Nanobody designs against a heme-binding protein from Alphaproteobacteria

Target heme-binding protein, possibly a single domain: MTDTTPFLKLTNEGAHKIMAAAVAKAHETGVPECISVVDPGGHLICFTKMDGAFVQSIDSSLRKAMTSASYGNPTGLMPEGPDIRLAIATDGKRINLPGGLPIIVDGHVIGGIGVGSGTGAEDHVVAKAGVAALEGAQQFD

Starting nanobody: QLQLVESGGGLVQAGGSMRLSCAASRNIGDYYMGWHRQAPGKQRELVAKITRTVANYADSVKGRFTISRDNTKNTVYLQMNSLKVEDTAVYYCAAVMVEMNNEYWGQGTQVTVSS

The two are predicted to dock like this:
């Protein structure tokens, strides 16, 4: 056993590839979005607010990205009750809204994407398109 | 709980026009609003949806139908022009809160287009 271990993290170039695909998908749906891409620590790498997206979705997209990167699962799947307690305990960094997906390569959570301002289903579709742009990334239904 | 009530349906001849209304029981500013329809023996399909100002339409109705909303009256409209027999269906108003998945549905209004 050692005191350190290797890990994988999303690069800036990888994050922008994800962002470009998500933005393209949002144009196809016709629903303007806020899109955040974070590293495995939940730190923002890149962000965009499409014209017409809601201002509060600046925050919600970031928090969905942070939640999915931390949890390693799509956002919005927690039961009611525990979701509120975890949001309070984490000062809103853990949120239970659809539209966040972890970016998983070779079993490592290397980052996360969060999409806000559509319906939950529309946000999820855009997040999926972003993840699909990164070769080798785990896909989600 | 948000309640939606459709009105304005009825019988119309092919080529005619009709306007549907959907009255909401409370403020709809945080909701995406839409119209769906279900023809006899078919699955319910999206016809049109609207955010604050951005509207999207099914290909089958583009150029003929217009969705609009008046948030001061908590009402959503569907203007249907150049109606075809294929437009015959029960039309439902639907609402989904922004960033949520929960759907609210009206009880529907019948539109019948005769040839």

The target site included a glycine-rich stretch from G116 to G120, the adjoining helix residues A121 to D123, a polar cluster of S57, S60 and K64, and loops around P32 and F54. Both the complexes and the binding outcomes were computed, not measured. Numbering is sequential along each chain and follows no antibody scheme. All replacements were made in the binder, each time on the best design so far, called the template.

1. V54D/E99D changed a CDR2 valine that grazed target G30 and a CDR3 glutamate that bonded to target S57, S60, K64, S117 and G118. The prediction was that the pair weakened binding. No reliable pose emerged, so the loss could not be traced to particular contacts.

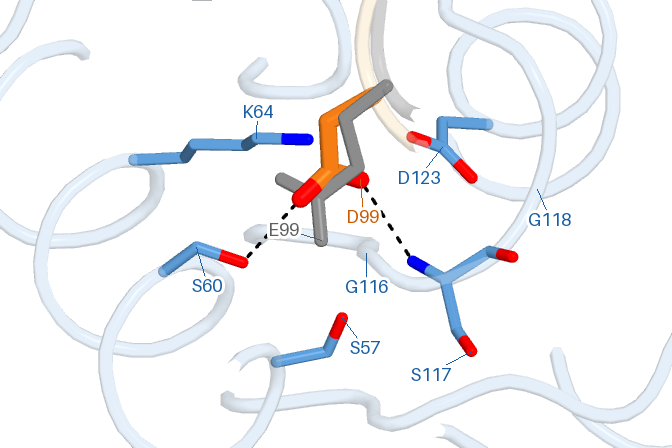
E99D, with the old side chain gray, the new one orange, and target residues including S57, S60 and K64 blue. Dashes in these pictures mark polar contacts in a single prediction; the description keeps to bonds found in a majority of the models.

2. M33V/R52N replaced a CDR1 methionine with no lasting target contact and a CDR2 arginine that lay against target F54. With these replacements, predicted affinity rose, and the design became the template. Neither new residue held a steady contact, but binder T51 now met target F54 and binder T53 hydrogen-bonded to the target G52 backbone. CDR2 may have settled differently against this loop.

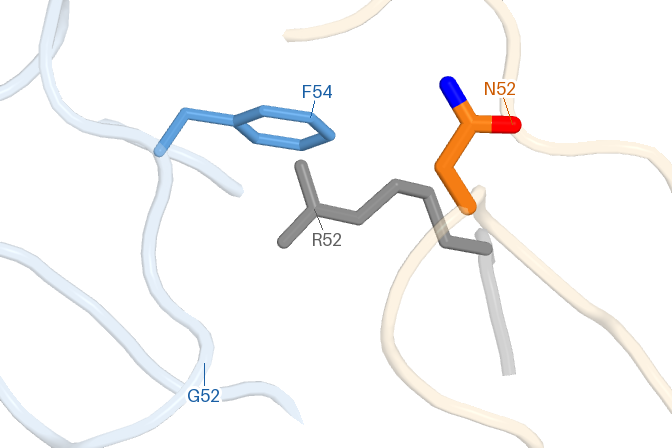
R52N beside target G52 and F54.

3. T53S/M100N/N101F altered three residues that hydrogen-bonded to the target backbone, at G52, G120 and A121 respectively. In the computational screen, this design was predicted to weaken binding. Binder N100 kept its main-chain bond and F101 rested on target P98, G120 and A121, but the other two bonds disappeared. The added packing apparently did not make up for them.

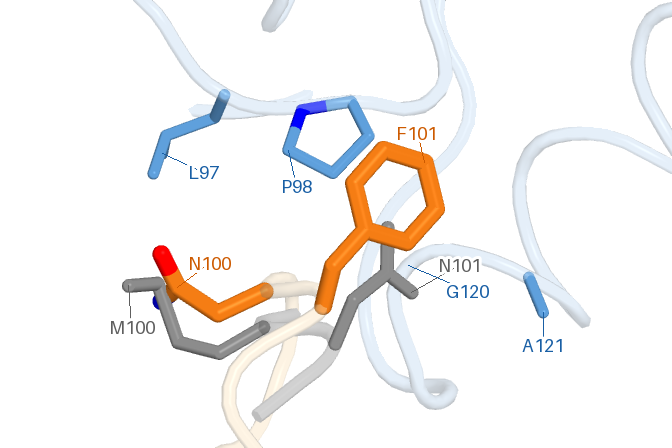
M100N/N101F with target L97, P98, G120 and A121.

4. N56Q/E99S/N101L replaced the asparagines bonded to the backbone of target G30 and A121, and the glutamate paired with target K64. The model indicated severely impaired binding. It could not place the binder with confidence. Serine is short and uncharged, so loss of the salt bridge was one plausible cause.

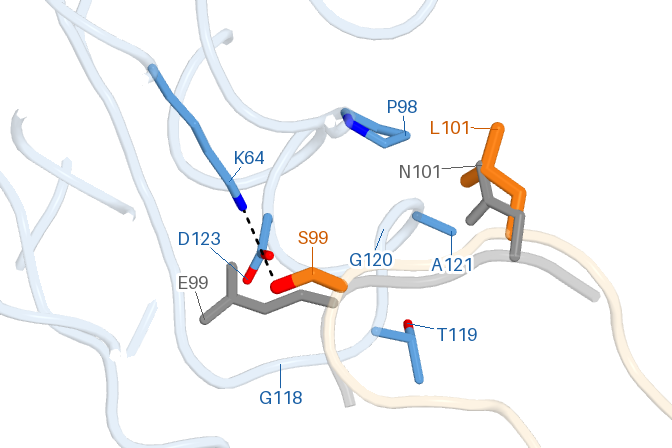
E99S/N101L near target K64, G120, A121 and D123.

5. N56Y/M100L changed the asparagine bonded to target G30 and the methionine whose main chain bonded to target G120. Predicted binding worsened sharply. There was no dependable pose, and so no contacts to explain the drop.

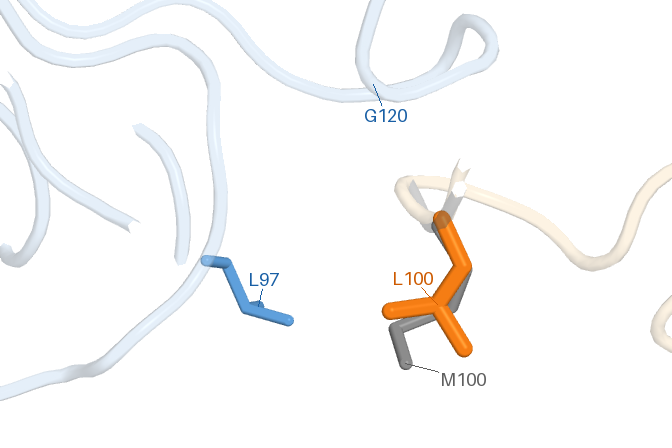
M100L beside target L97 and G120.

6. N56Y/N101D replaced the asparagines that bonded to the target backbone at G30 and A121. The design was annotated as probably a worse binder, by prediction. Binder Y56 leaned on target G30 without the hydrogen bond, while D101 bonded to the backbone of target G120 and A121. The lost bond, or an added negative charge near target E122 and D123, may have outweighed that gain.

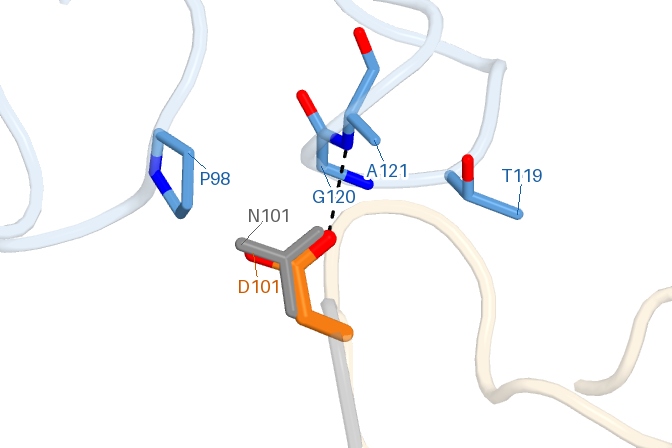
N101D with target P98, T119, G120 and A121.

7. K49N/N56D/E99N changed the salt-bridge partners of target E122 and K64, along with the asparagine bonded to target G30. The expectation from the model was much weaker binding. The pose was uncertain, but removing the binder's charge from both salt bridges was a likely contributor.

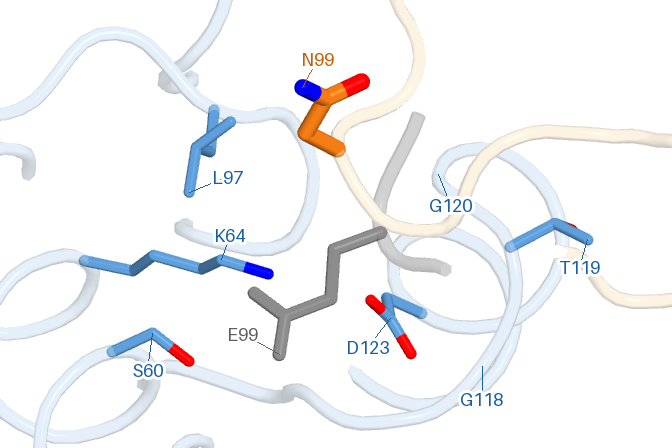
E99N laid onto the earlier design's pose, near target S60, K64 and D123.

8. E99D/M100D shortened the glutamate that reached target S57, S60 and K64 and replaced the methionine bonded to target G120. With this pair, computed affinity fell. Binder D99 still engaged target S60 and K64 but missed S57, and binder D100 kept the main-chain bond. Shorter reach, or another acid near the target's acidic helix, could have been responsible.

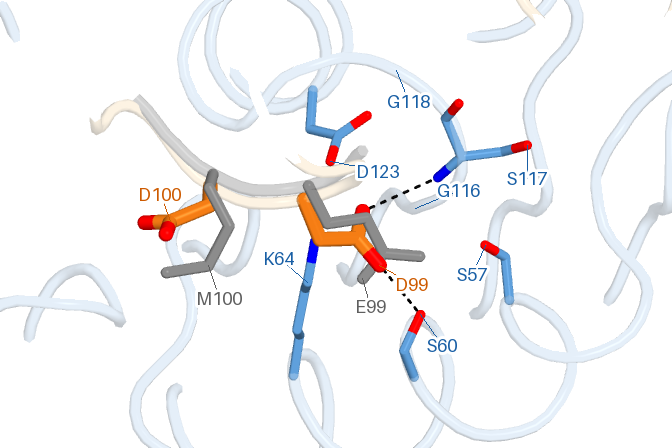
E99D/M100D with target S57, S60, K64 and D123.

9. Y32V/N56Y/M100L changed a CDR1 tyrosine that covered target S117 to T119 and bonded to the S117 backbone, plus the residues bonded to target G30 and G120. The screen predicted stronger binding, and this design became the template. Binder V32 sat against target G118 and T119, Y56 covered target T29 and G30, and L100 kept its main-chain bond. Binder K49 and N52 gained bonds to the backbone of target T29 and G52, and binder T51 moved from target F54 to P32. Binder T53 and E99 lost their bonds to target G52 and S117. Only Y32V separated this design from design 5, so it made the difference in this background, perhaps because a smaller side chain let CDR2 reseat.

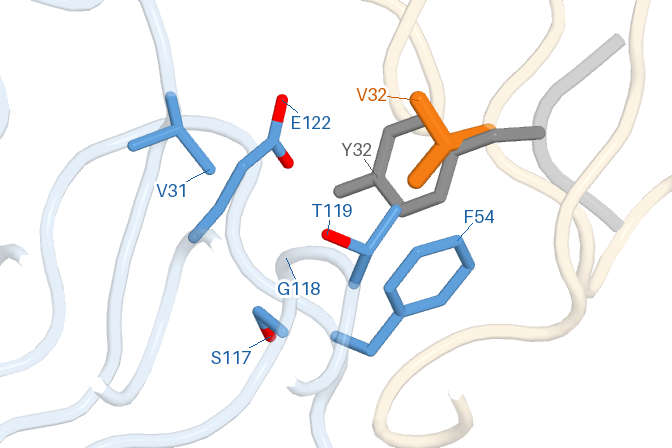
Y32V among target F54, S117, G118 and T119.

10. T53D/L100M replaced a threonine that only brushed target G52 and restored methionine at the position bonded to target G120. The model returned improved binding, and both replacements entered the template. Binder D53 made no stable contact, M100 kept the main-chain bond, and N101 stopped resting on target G120. These contacts did not explain the gain.

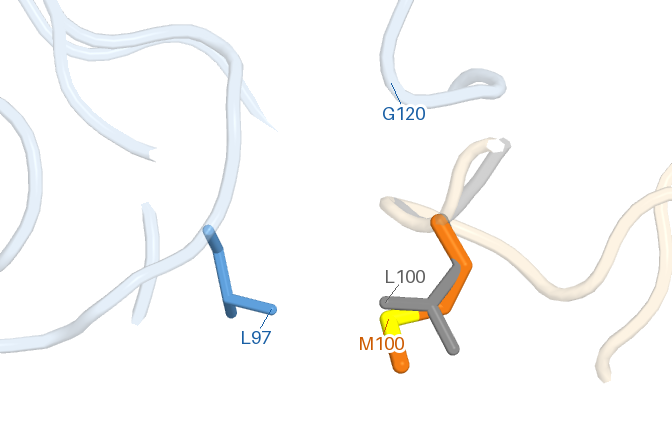
L100M beside target L97 and G120.

11. D30L/A55P/M100G changed an aspartate that skimmed target F54, an alanine with no regular contact, and the methionine bonded to target G120. Predicted binding held about level, and the template was kept. Binder L30 lay against target F54, while N101 lost its bond to target A121. Even glycine preserved the bond at position 100, as suits a contact made by the main chain.

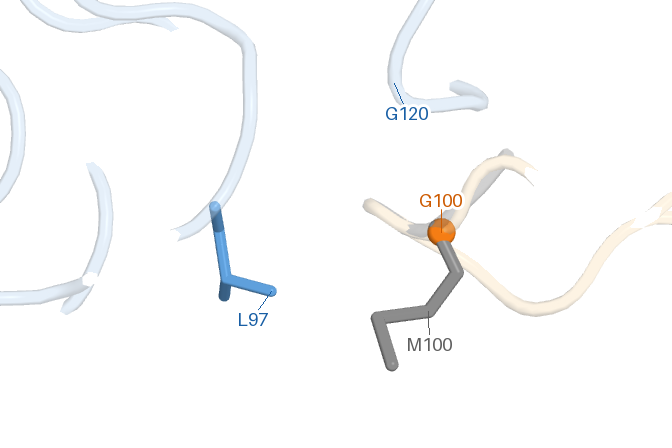
M100G beside target L97 and G120.

12. V32T/V54W replaced one valine against target G118 and T119 and another against target P32. The prediction marked this as probably a far worse binder. Binder T32 retained only target T119, W54 spread over target P32, D51 and G52, and N101 again touched target G120. Despite its wider contact, the bulky ring may have fitted poorly between these loops.

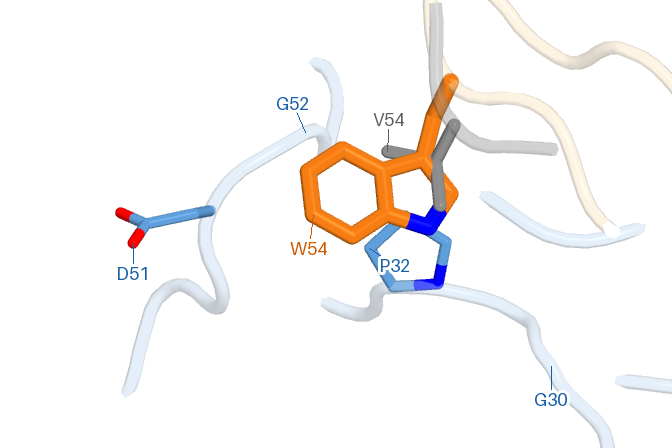
V54W with target G30, P32, D51 and G52.

13. T51V/N52F changed the threonine on target P32 and the asparagine that bonded to target G52 and now also touched target F54. The computed estimate was that the pair greatly weakened binding. No trustworthy pose was found. Neither new side chain can form ordinary hydrogen bonds, which may have mattered beside exposed target backbone.

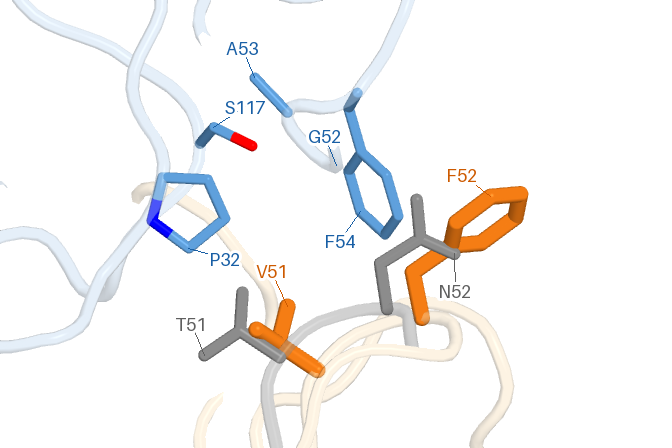
T51V/N52F near target P32, G52, A53 and F54.

14. V98N/E99Y replaced the valine lying on target F54 and S117 and the glutamate held by target S57, S60 and K64. With both changed, modelled affinity fell steeply. The binder had no well-defined placement. A polar amide probably suited the target's phenyl ring poorly, and tyrosine could not supply the salt bridge.

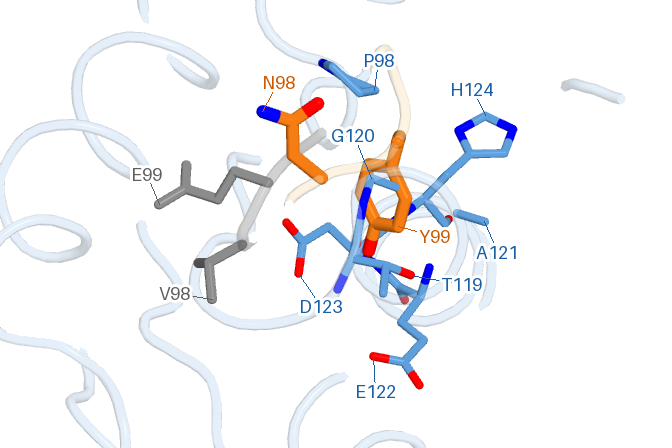
V98N/E99Y laid onto the earlier design's pose, near target P98 and T119 to H124.

15. V32T/N101T changed the valine on target G118 and T119 and the asparagine bonded to target A121. In the screen, binding was predicted to stay about the same, and the template was kept. Binder T32 again met only target T119, and T101 just grazed target P98 and G120. This pointed to V54W as the likelier problem in design 12, although neither design tested V32T alone.

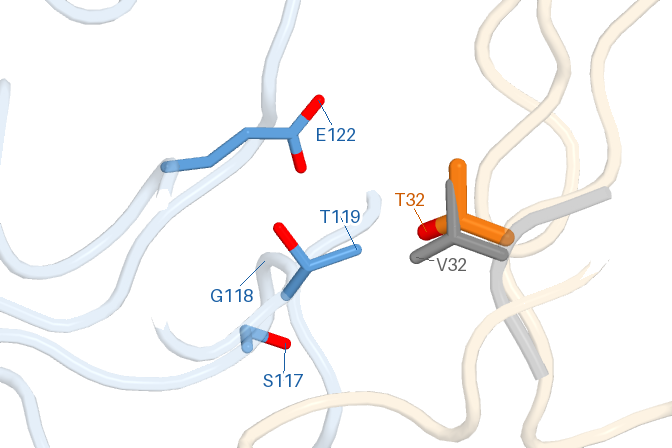
V32T with target S117, G118, T119 and E122.

16. V32S/N52R/V96T altered two valines that contacted target T119 and the asparagine at target G52 and F54. Model output showed heavily impaired binding. Binder S32 hardly reached target T119, though T96 still lay on it. Binder R52 touched target F54 but bonded to the backbone of target A53 instead of G52. Binder T51 and Y56 lost target P32 and G30 respectively, suggesting a looser fit across CDR1 and CDR2.

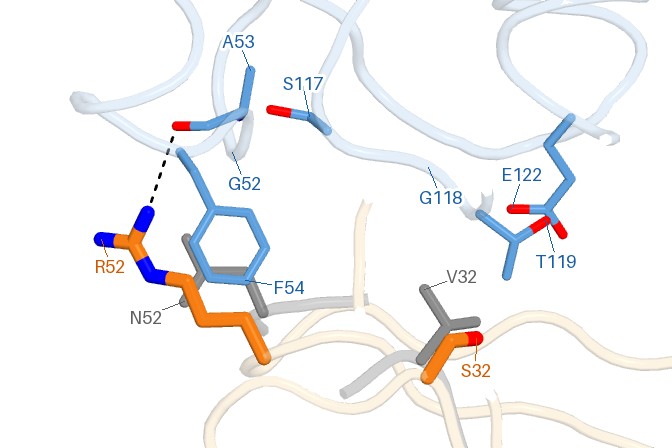
V32S/N52R with target G52, A53, F54 and T119.

Design 10 was the best overall, carrying Y32V/M33V/R52N/T53D/N56Y. It was predicted to bind far better than the starting nanobody, with moderate confidence in the modelled interface.

Final nanobody: QLQLVESGGGLVQAGGSMRLSCAASRNIGDYVVGWHRQAPGKQRELVAKITNDVAYYADSVKGRFTISRDNTKNTVYLQMNSLKVEDTAVYYCAAVMVEMNNEYWGQGTQVTVSS

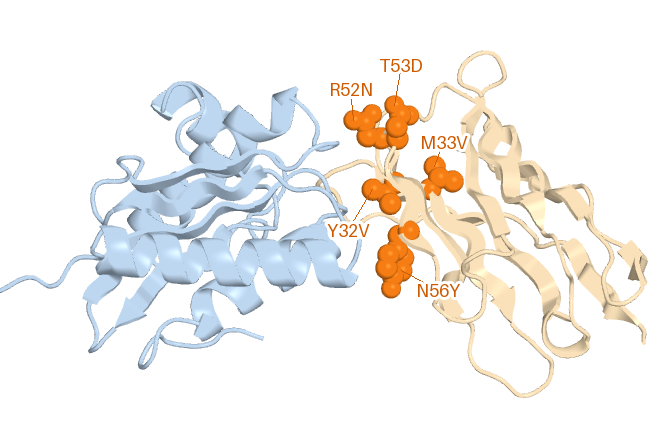
The final complex, with the target pale blue, the binder pale orange and side chains that differ from the start as orange spheres.

The predictions favored a glutamate at binder position 99, long enough to reach target S57, S60 and K64 together, and a lysine at 49 opposite target E122. Every design that replaced either fared worse, though always alongside other replacements. Binder position 100 bonded to target G120 through its main chain and kept that bond with varied side chains. The bond from binder N101 to target A121 appeared dispensable.

For packing, the predictions favored compact nonpolar residues: binder V32 and V96 on target T119, V98 on target F54, and V54 on target P32. In CDR2 they also favored T51 against target P32 and N52 bonded to the target G52 backbone. Binder Y56 over target T29 and G30 was part of an improvement only when Y32 had become valine. The changes to avoid, all inferred from combined replacements, were shortening or neutralizing binder E99, putting large side chains at 52 or 54, and making several packing valines polar at once.